Engineer: The target is an exonuclease from Hydrogenovibrio, with this sequence: MIQAMIDLETLGLKQNSVIASIGIVIFDAKTIHGLFHIRLDVAASSKLGFYICDDTVAWWSNQSDEARTELNGTTAPLVAVKEAFDFIEHYKPERVYAKSPSFDLEKLKYHADVLGLDVPWHFRQEMDHRTYLKAYEETLQLMPHKADEKKLVKHNAVDDALIQAYEIMSVQSQAADVQKVHSSFFSS

The starting minibinder is: NKRRRVTIILDDETFEFEIELDEDDDIEVVLVIEDEDGDEAVFIFDPNGGVRFDRRYERTIVRLED

Computed backbone of the complex, before any changes:
Amino acid sequence: MIQAMIDLETLGLKQNSVIASIGIVIFDAKTIHGLFHIRLDVAASSKLGFYICDDTVAWWSNQSDEARTELNGTTAPLVAVKEAFDFIEHYKPERVYAKSPSFDLEKLKYHADVLGLDVPWHFRQEMDHRTYLKAYEETLQLMPHKADEKKLVKHNAVDDALIQAYEIMSVQSQAADVQKVHSSFFSS
Amino acid sequence: NKRRRVTIILDDETFEFEIELDEDDDIEVVLVIEDEDGDEAVFIFDPNGGVRFDRRYERTIVRLED
């Protein structure tokens, strides 16, 4: 099953807030199939009427130099969002995850509407990362494995999407092993 | 057969490689790419499905295919 994890870095919490960068990870339960990262021109986004929250700008000023490079994009919002959507369309994932859909996916849909782009997934494909992991934890007592974060940049959109995808992959792989044991027990 | 075709796009440049990942031997595969400005980009592929890179570009796309 091909799945997509989407993470955004933004300049605000509102649905209409500027997107600074888009990260996408394409995966199945065992392997990564693709990674996508693009930065967006913050000034160009502001000129189109997207919102910049001053408190969020101040928060970014306290992040590492590496993390702050997410704010240095020069790609026009239309170009960046279209390329992100083309990347998703290429893989045709059955599920599109975010942590949380009400923040990342709704901001991305709001951008698509303003920019005149069609969202390349159906709302029924949308999955909440936290809810997904909680269901496995509560019903099967399966905990996600933690990614090795040593060379990852916190608050980088594709690095955050990788961490989130690994968590989903880990519970899906553990669940497959549990089913195999039970199946062997009853089918022999 | 852990052979994977890797396509990496950094801004406007495309690079293609073949790598071998074995889940059983914890050995990372490191690709070092020189971009058009003469700067090095390092990509690290983990046998357990991890991908890391230490240089950040305006646009980065990685495709891994069988």

Analyst: All structures and binding effects here are computational predictions, with no experimental measurement behind them.

Engineer: Is a binder with proline in place of Arg59 and glutamine in place of Leu64 expected to keep, gain or lose binding?

Analyst: It is expected to lose a great deal. In the parent sequence, Arg59 lies against the target's Ile38 and forms a salt bridge with Glu83, while Leu64 pairs its backbone with the target's His33. The variant has no reliable bound structure. Proline removes the charge and fits strands poorly, but either substitution could be responsible.

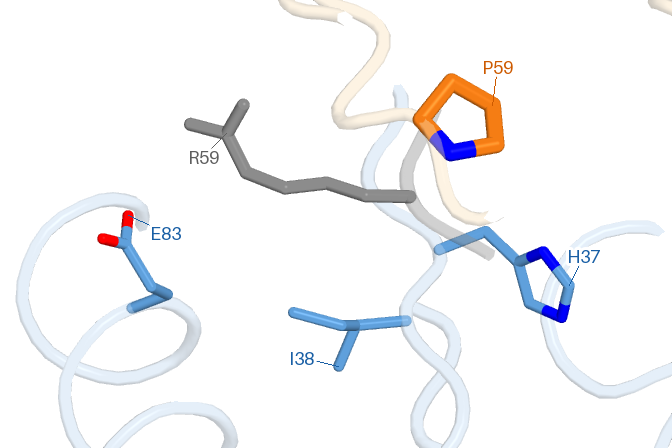
Proline in place of Arg59 near the target's His37, Ile38 and Glu83, with the old side chain gray, the new one orange and target residues blue. Each close-up shows one of several predicted models, with close polar atoms joined by dashes; the text follows the consensus of the predictions, so the two can differ.

Engineer: Is binding lower or higher with tyrosines in place of Phe53 and Arg56?

Analyst: Higher, by prediction, so this variant becomes the parent sequence. Arg56 has a salt bridge to the target's Asp159. Tyr56 hydrogen-bonds to that residue instead and also rests against Val153 and Asn156, while position 53 only grazes the target with either ring. Combining a polar tip with a broad packing surface at 56 may explain the gain, though the substitutions are not separated.

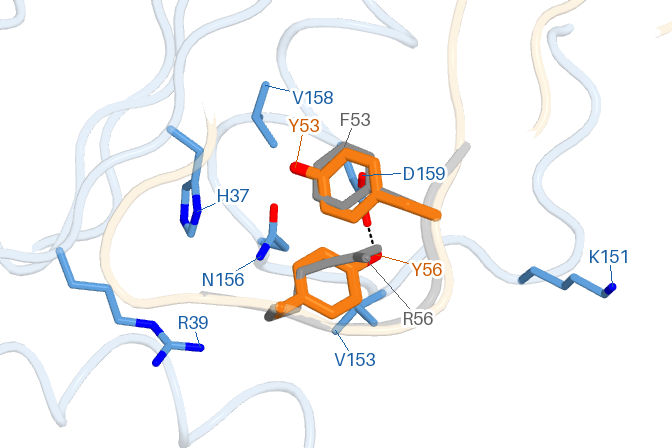
Tyrosines in place of Phe53 and Arg56, with target residues including Val153, Asn156 and Asp159.

Engineer: Would arginine in place of Glu23 and alanine in place of Leu64 compromise the hold on the target?

Analyst: Yes, severely, in the prediction. Loop position 23 goes from no stable contact to brushing the target's Thr31. Ala64 keeps the backbone bond to the target's His33 but loses leucine's packing there, so the missing bulk is a plausible cause.

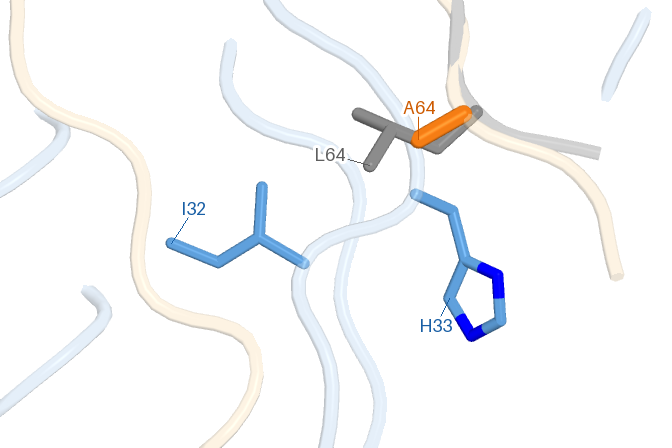
Alanine in place of Leu64 beside the target's Ile32 and His33.

Engineer: Is aspartate in place of Asn48, with lysine in place of Tyr57, neutral for binding?

Analyst: No, it is predicted to be detrimental. Asn48, in a loop, makes a backbone hydrogen bond with the target's Ile32. Asp48 merely skims Lys30, and the binder's Gly49 takes over the bond. Position 57 stays marginal, so the loop's rearrangement may matter more.

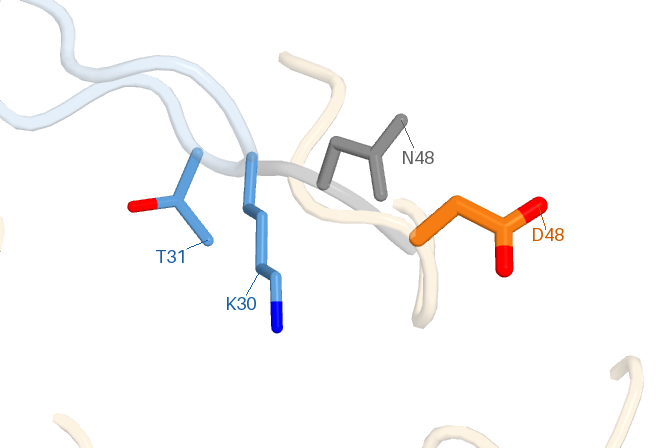
Aspartate in place of Asn48 near the target's Lys30 and Thr31.

Engineer: Is binding gained or reduced with aspartate in place of Glu58?

Analyst: Predicted binding is greatly reduced. Glu58 reaches from a binder loop to the target's Gly73, Thr74 and Thr75. The shorter aspartate keeps the backbone bond to Arg39 and hydrogen bonds to Thr74, but loses the rest. The binder's Tyr56 also loses its packing and hydrogen bond, as Arg55 engages the target's Asp159. In this parent sequence, shortening the side chain seems to unsettle the whole loop.

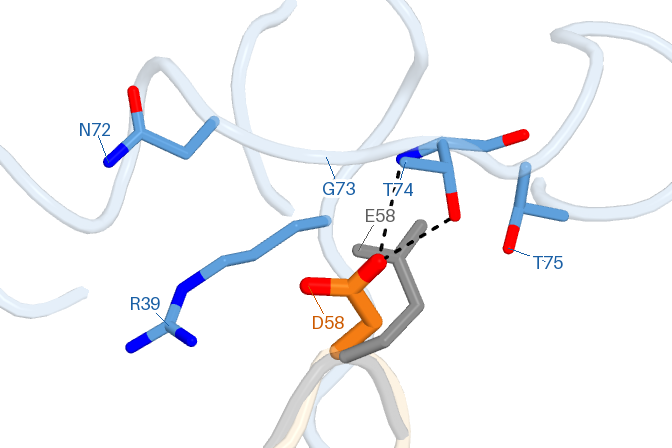
Aspartate in place of Glu58, with the target's Arg39, Gly73, Thr74 and Thr75.

Engineer: What is expected of lysine in place of Gly50 and methionine in place of Arg63?

Analyst: A large loss of binding is likely. Gly50's backbone hydrogen bond to the target's Tyr166 gives way to lysine packing. Met63 still touches the target's His90 but lacks arginine's contact with Phe87 and hydrogen bond to Tyr91. The binder's Tyr56 loses contacts too, so the damage cannot be assigned to one site.

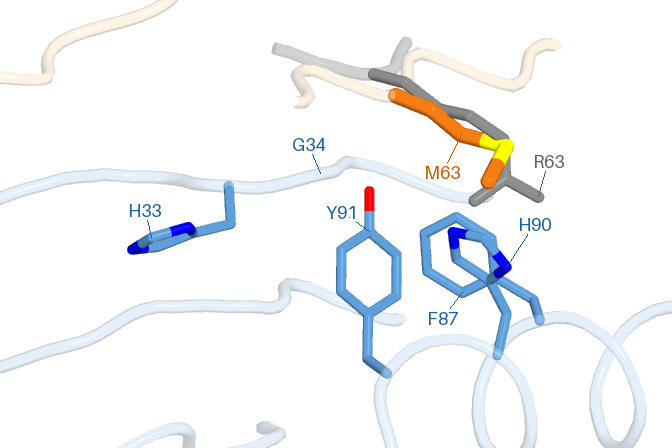
Methionine in place of Arg63 near the target's Phe87, His90 and Tyr91.

Engineer: Is binding lower or higher after phenylalanine in place of Glu58 and serine in place of Arg63?

Analyst: Much lower, as modelled. Phe58 lies against the target's Arg39 and Asn72, but its ring cannot replace glutamate's hydrogen bonds to Thr74 and Thr75. Ser63 still bonds to the target's Tyr91 yet no longer covers Phe87 and His90. Both losses may contribute.

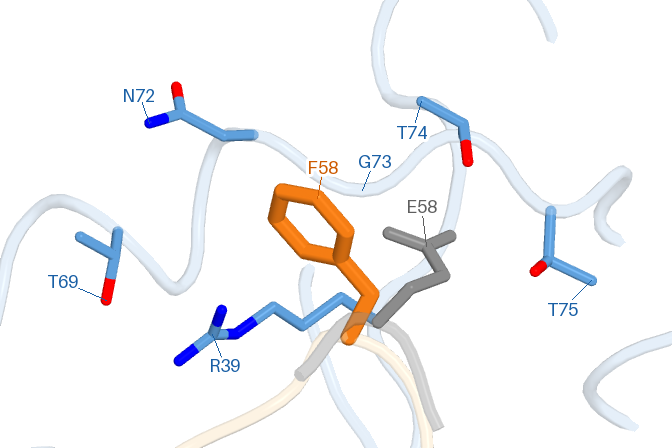
Phenylalanine in place of Glu58, with the target's Arg39, Asn72, Thr74 and Thr75.

Engineer: Would valine in place of Gly49 loosen the hold?

Analyst: Yes, it is predicted to. Glycine lightly touches the target's Ile32, and valine lightly touches Tyr166, so the contacts explain little. The start of this binder strand may need glycine's backbone freedom.

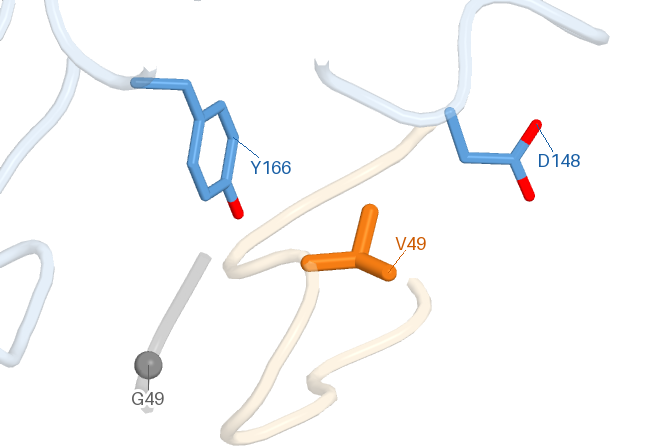
Valine in place of Gly49 near the target's Asp148 and Tyr166, with the old binder laid onto the new pose.

Engineer: Is asparagine in place of Thr60 a neutral change?

Analyst: No, the computed effect is harmful. Both residues pair their backbone with the target's His37, so no lost bond accounts for it. Threonine's branched side chain favors a strand shape more than asparagine's does, which could be the reason.

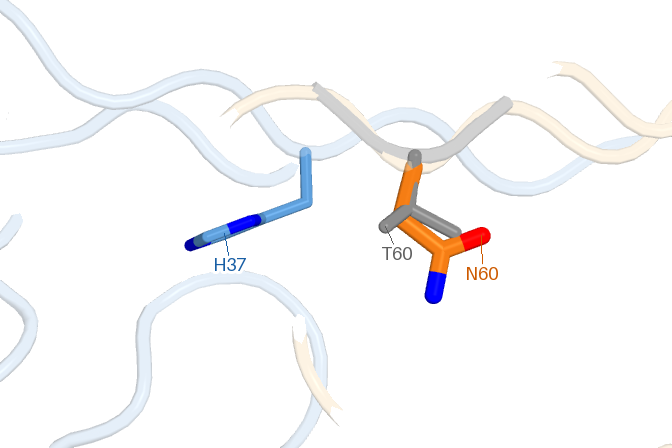
Asparagine in place of Thr60 beside the target's His37.

Engineer: Is binding gained or reduced with proline in place of Val62?

Analyst: Sharply reduced, by prediction, with no dependable bound structure. Val62 both packs against the target's Leu35 and pairs with its backbone. Proline has no amide hydrogen to donate, so it probably breaks the strand pairing at its center.

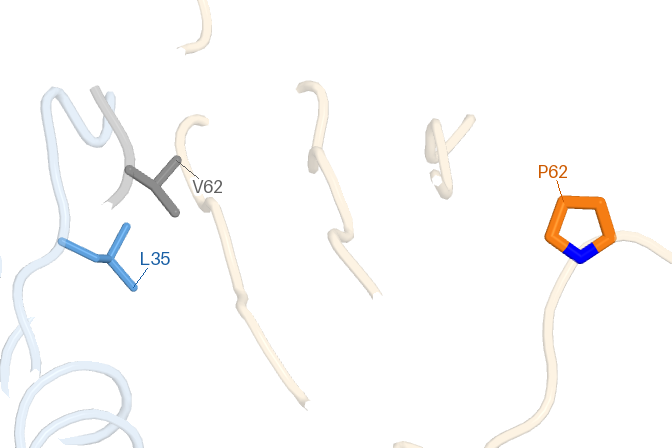
Proline in place of Val62 beside the target's Leu35, with the variant laid onto the earlier design's pose.

Engineer: Should methionine in place of Asp46 and threonine in place of Val62 keep, gain or lose binding?

Analyst: They are likely to lose binding. Met46 cannot keep aspartate's hydrogen bond to the target's Tyr166. Thr62 preserves valine's contacts with the target's Leu35, though it brings a hydroxyl to a greasy neighbor. The binder's Tyr56 again loses contacts, and the cause remains unresolved.

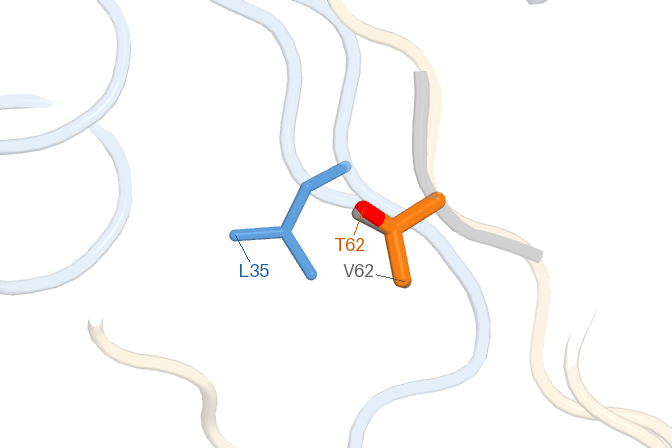
Threonine in place of Val62 beside the target's Leu35.

Engineer: Is binding lower or higher with valine in place of Ile44 and tyrosine in place of Glu58?

Analyst: Far lower, the prediction says. Neither residue at 44 touches the target consistently. Tyr58 rests on the target's Asn72 and Gly73 but forfeits the hydrogen bonds to Thr74 and Thr75. As with phenylalanine, a ring appears a poor substitute for a carboxylate here.

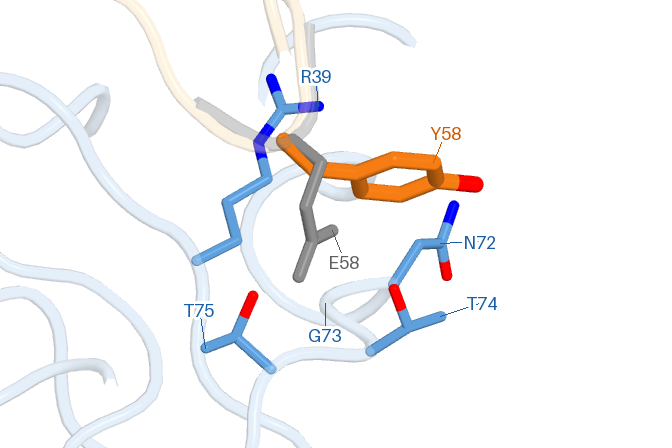
Tyrosine in place of Glu58, with the target's Arg39, Asn72, Gly73, Thr74 and Thr75.

Engineer: Would arginine in place of Tyr53 compromise the hold?

Analyst: Unlikely; the hold is predicted to tighten, and this becomes the parent sequence. Tyr53 only brushes the target's His37, Lys151 and Val158, whereas arginine reaches from the same strand to form a salt bridge with Asp159. That charge pairing probably supplies the gain.

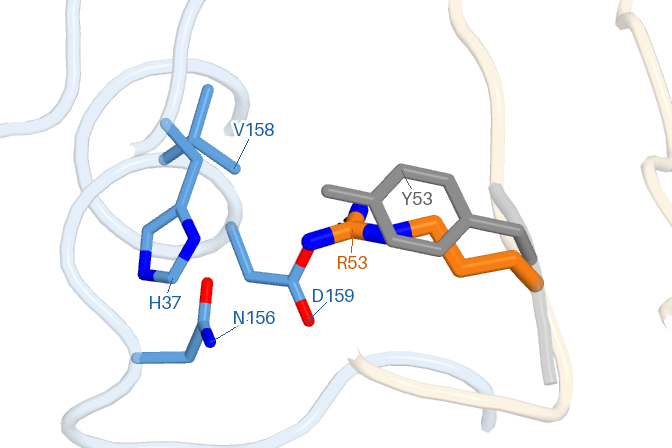
Arginine in place of Tyr53 near the target's His37, Asn156, Val158 and Asp159.

Engineer: Is aspartate in place of Glu58, with isoleucine in place of Leu64, neutral?

Analyst: No, it is predicted to be beneficial, and both substitutions join the parent sequence. Asp58 gives up the target's Gly73 and Thr75 but keeps a hydrogen bond to Thr74 and gains a salt bridge with Arg39. Ile64 retains the backbone bond to the target's His33, without leucine's packing. Elsewhere, the binder's Ile44 and Arg52 settle against the target's Lys151 and Leu152, respectively.

The earlier Asp58 variant lacks that salt bridge and loses Tyr56's contacts, which survive here. Arg53 or Ile64 may make the difference, so the effect of aspartate seems to depend on its context.

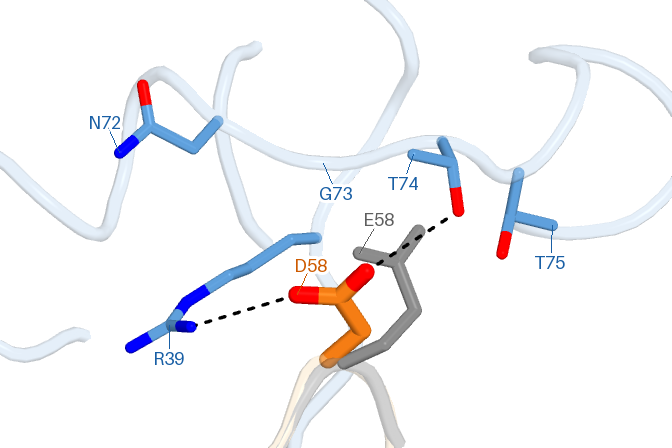
Aspartate in place of Glu58, with the target's Arg39, Asn72, Gly73, Thr74 and Thr75.

Engineer: Is binding gained or reduced with serine in place of Ile64?

Analyst: Heavily reduced, as computed. The backbone bond to the target's His33 persists, but the binder's Asn48 loses its bonds to the target's Lys30 and Ile32, and Ile44 leaves Lys151. A bulky hydrophobic residue at 64 may support this end of the interface indirectly.

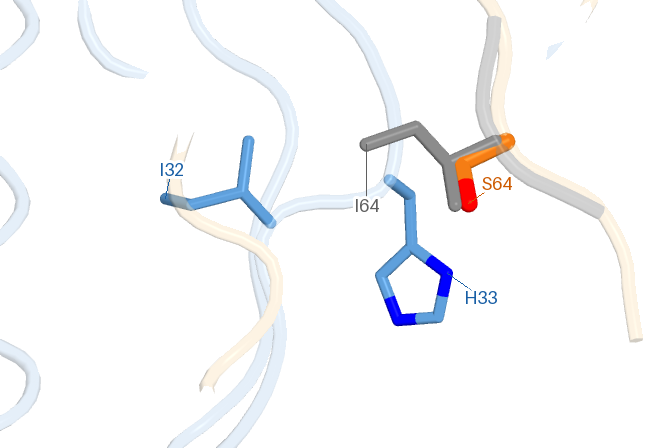
Serine in place of Ile64 beside the target's Ile32 and His33.

Engineer: What is expected of tryptophan in place of Val62 and asparagine in place of Ile64?

Analyst: Binding is likely to fall steeply. Trp62 spreads from the target's Leu35 over Ile32, His33 and Gly34, and Asn64 adds a backbone bond to Tyr91. However, the binder shifts, losing contacts from Asp46 to the target's Tyr166, Asn48 to Lys30 and Val51 to Leu35. The large ring may pry it out of position, although the polar residue at 64 could also be responsible.

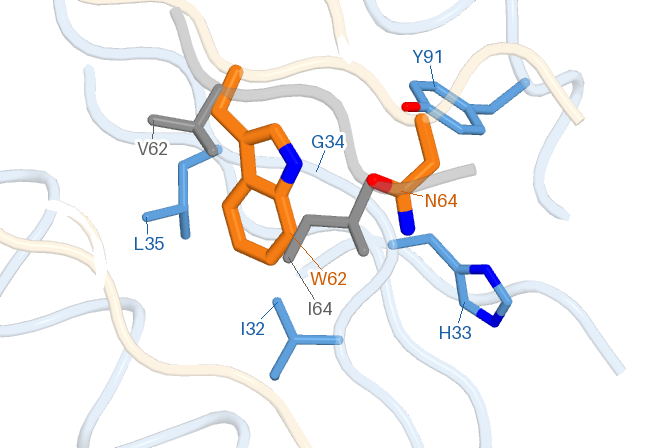
Tryptophan in place of Val62 and asparagine in place of Ile64, with the target's Ile32, His33, Gly34, Leu35 and Tyr91.

Engineer: Is binding lower or higher after glutamate in place of Arg52 and arginine in place of Tyr57?

Analyst: Much lower, by prediction. Arg52 hydrogen-bonds to the backbone of the target's Lys150 and lies along Lys151 and Leu152. Glu52 keeps only the Lys151 packing, with no salt bridge despite the opposite charges. Arg57 adds a backbone bond to the target's Arg39, but the binder's Asp46 and Asn48 lose hydrogen bonds. Arginine's reach and donor groups may matter more at 52 than charge matching.

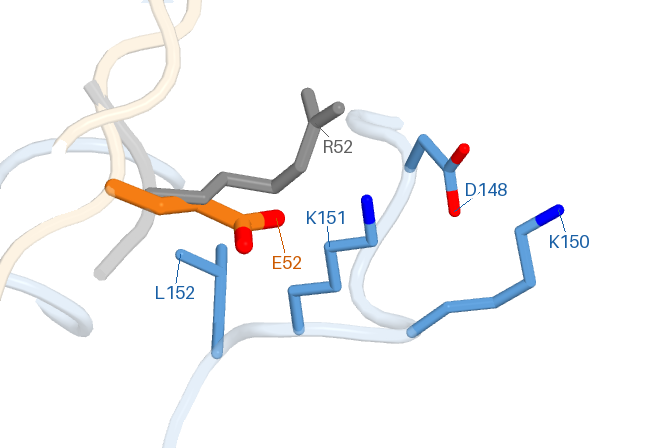
Glutamate in place of Arg52 near the target's Asp148, Lys150, Lys151 and Leu152.

Engineer: Would valines in place of Ile61 and Ile64 compromise the hold?

Analyst: Yes, greatly, in the model. Val61 still meets the target's Phe36 and Phe87, and Val64 still pairs with His33, yet the binder's Ile44, Asp46 and Asn48 lose contacts. The smaller side chains may seat the strand less snugly, but the local contacts do not explain so large a drop.

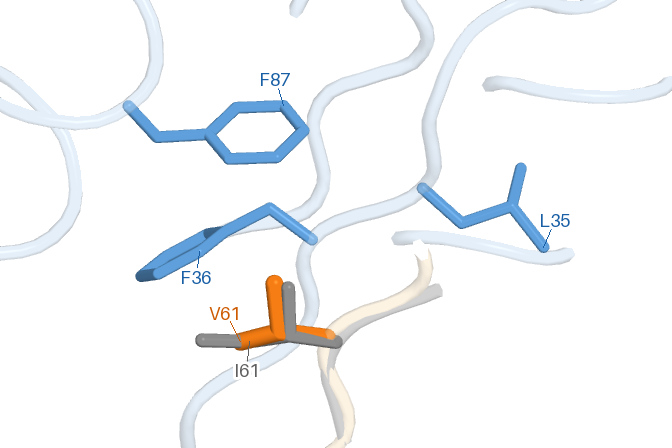
Valine in place of Ile61 near the target's Leu35, Phe36 and Phe87.

Engineer: Which design is best overall?

Analyst: The one carrying Arg53, Tyr56, Asp58 and Ile64. It is predicted to bind far better than the starting design, with a confidently modelled interface. Its sequence is: NKRRRVTIILDDETFEFEIELDEDDDIEVVLVIEDEDGDEAVFIFDPNGGVRRDRYYDRTIVRIED

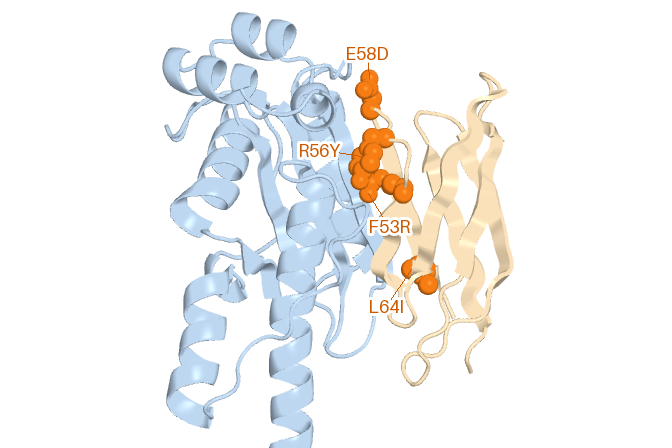
The whole final complex, with the target pale blue, the binder pale orange and side chains that differ from the start as orange spheres.

Engineer: What does this target want from a binder?

Analyst: The predictions favor an unbroken strand pairing, with binder positions 58, 60, 62 and 64 bonded to the backbone of the target's Arg39, His37, Leu35 and His33. Along that stretch, they favor Arg59 facing the target's Glu83, threonine at 60, isoleucine at 61 against Phe36 and Phe87, a compact valine at 62 on Leu35, and a sizeable hydrophobic residue at 64. Position 58 prefers a carboxylate, with the better length depending on the surrounding sequence.

On the flanks, the predictions favor Arg53 and Tyr56 converging on the target's Asp159, Arg52 along Lys150 to Leu152, and Asp46, Asn48 and the glycines at 49 and 50 left intact near Ile32 and Tyr166. They disfavor proline in the pairing strand, rings at 58 and small or polar residues at 64. Variants that replace Arg63 or enlarge Val62 also fare poorly, though always alongside another substitution.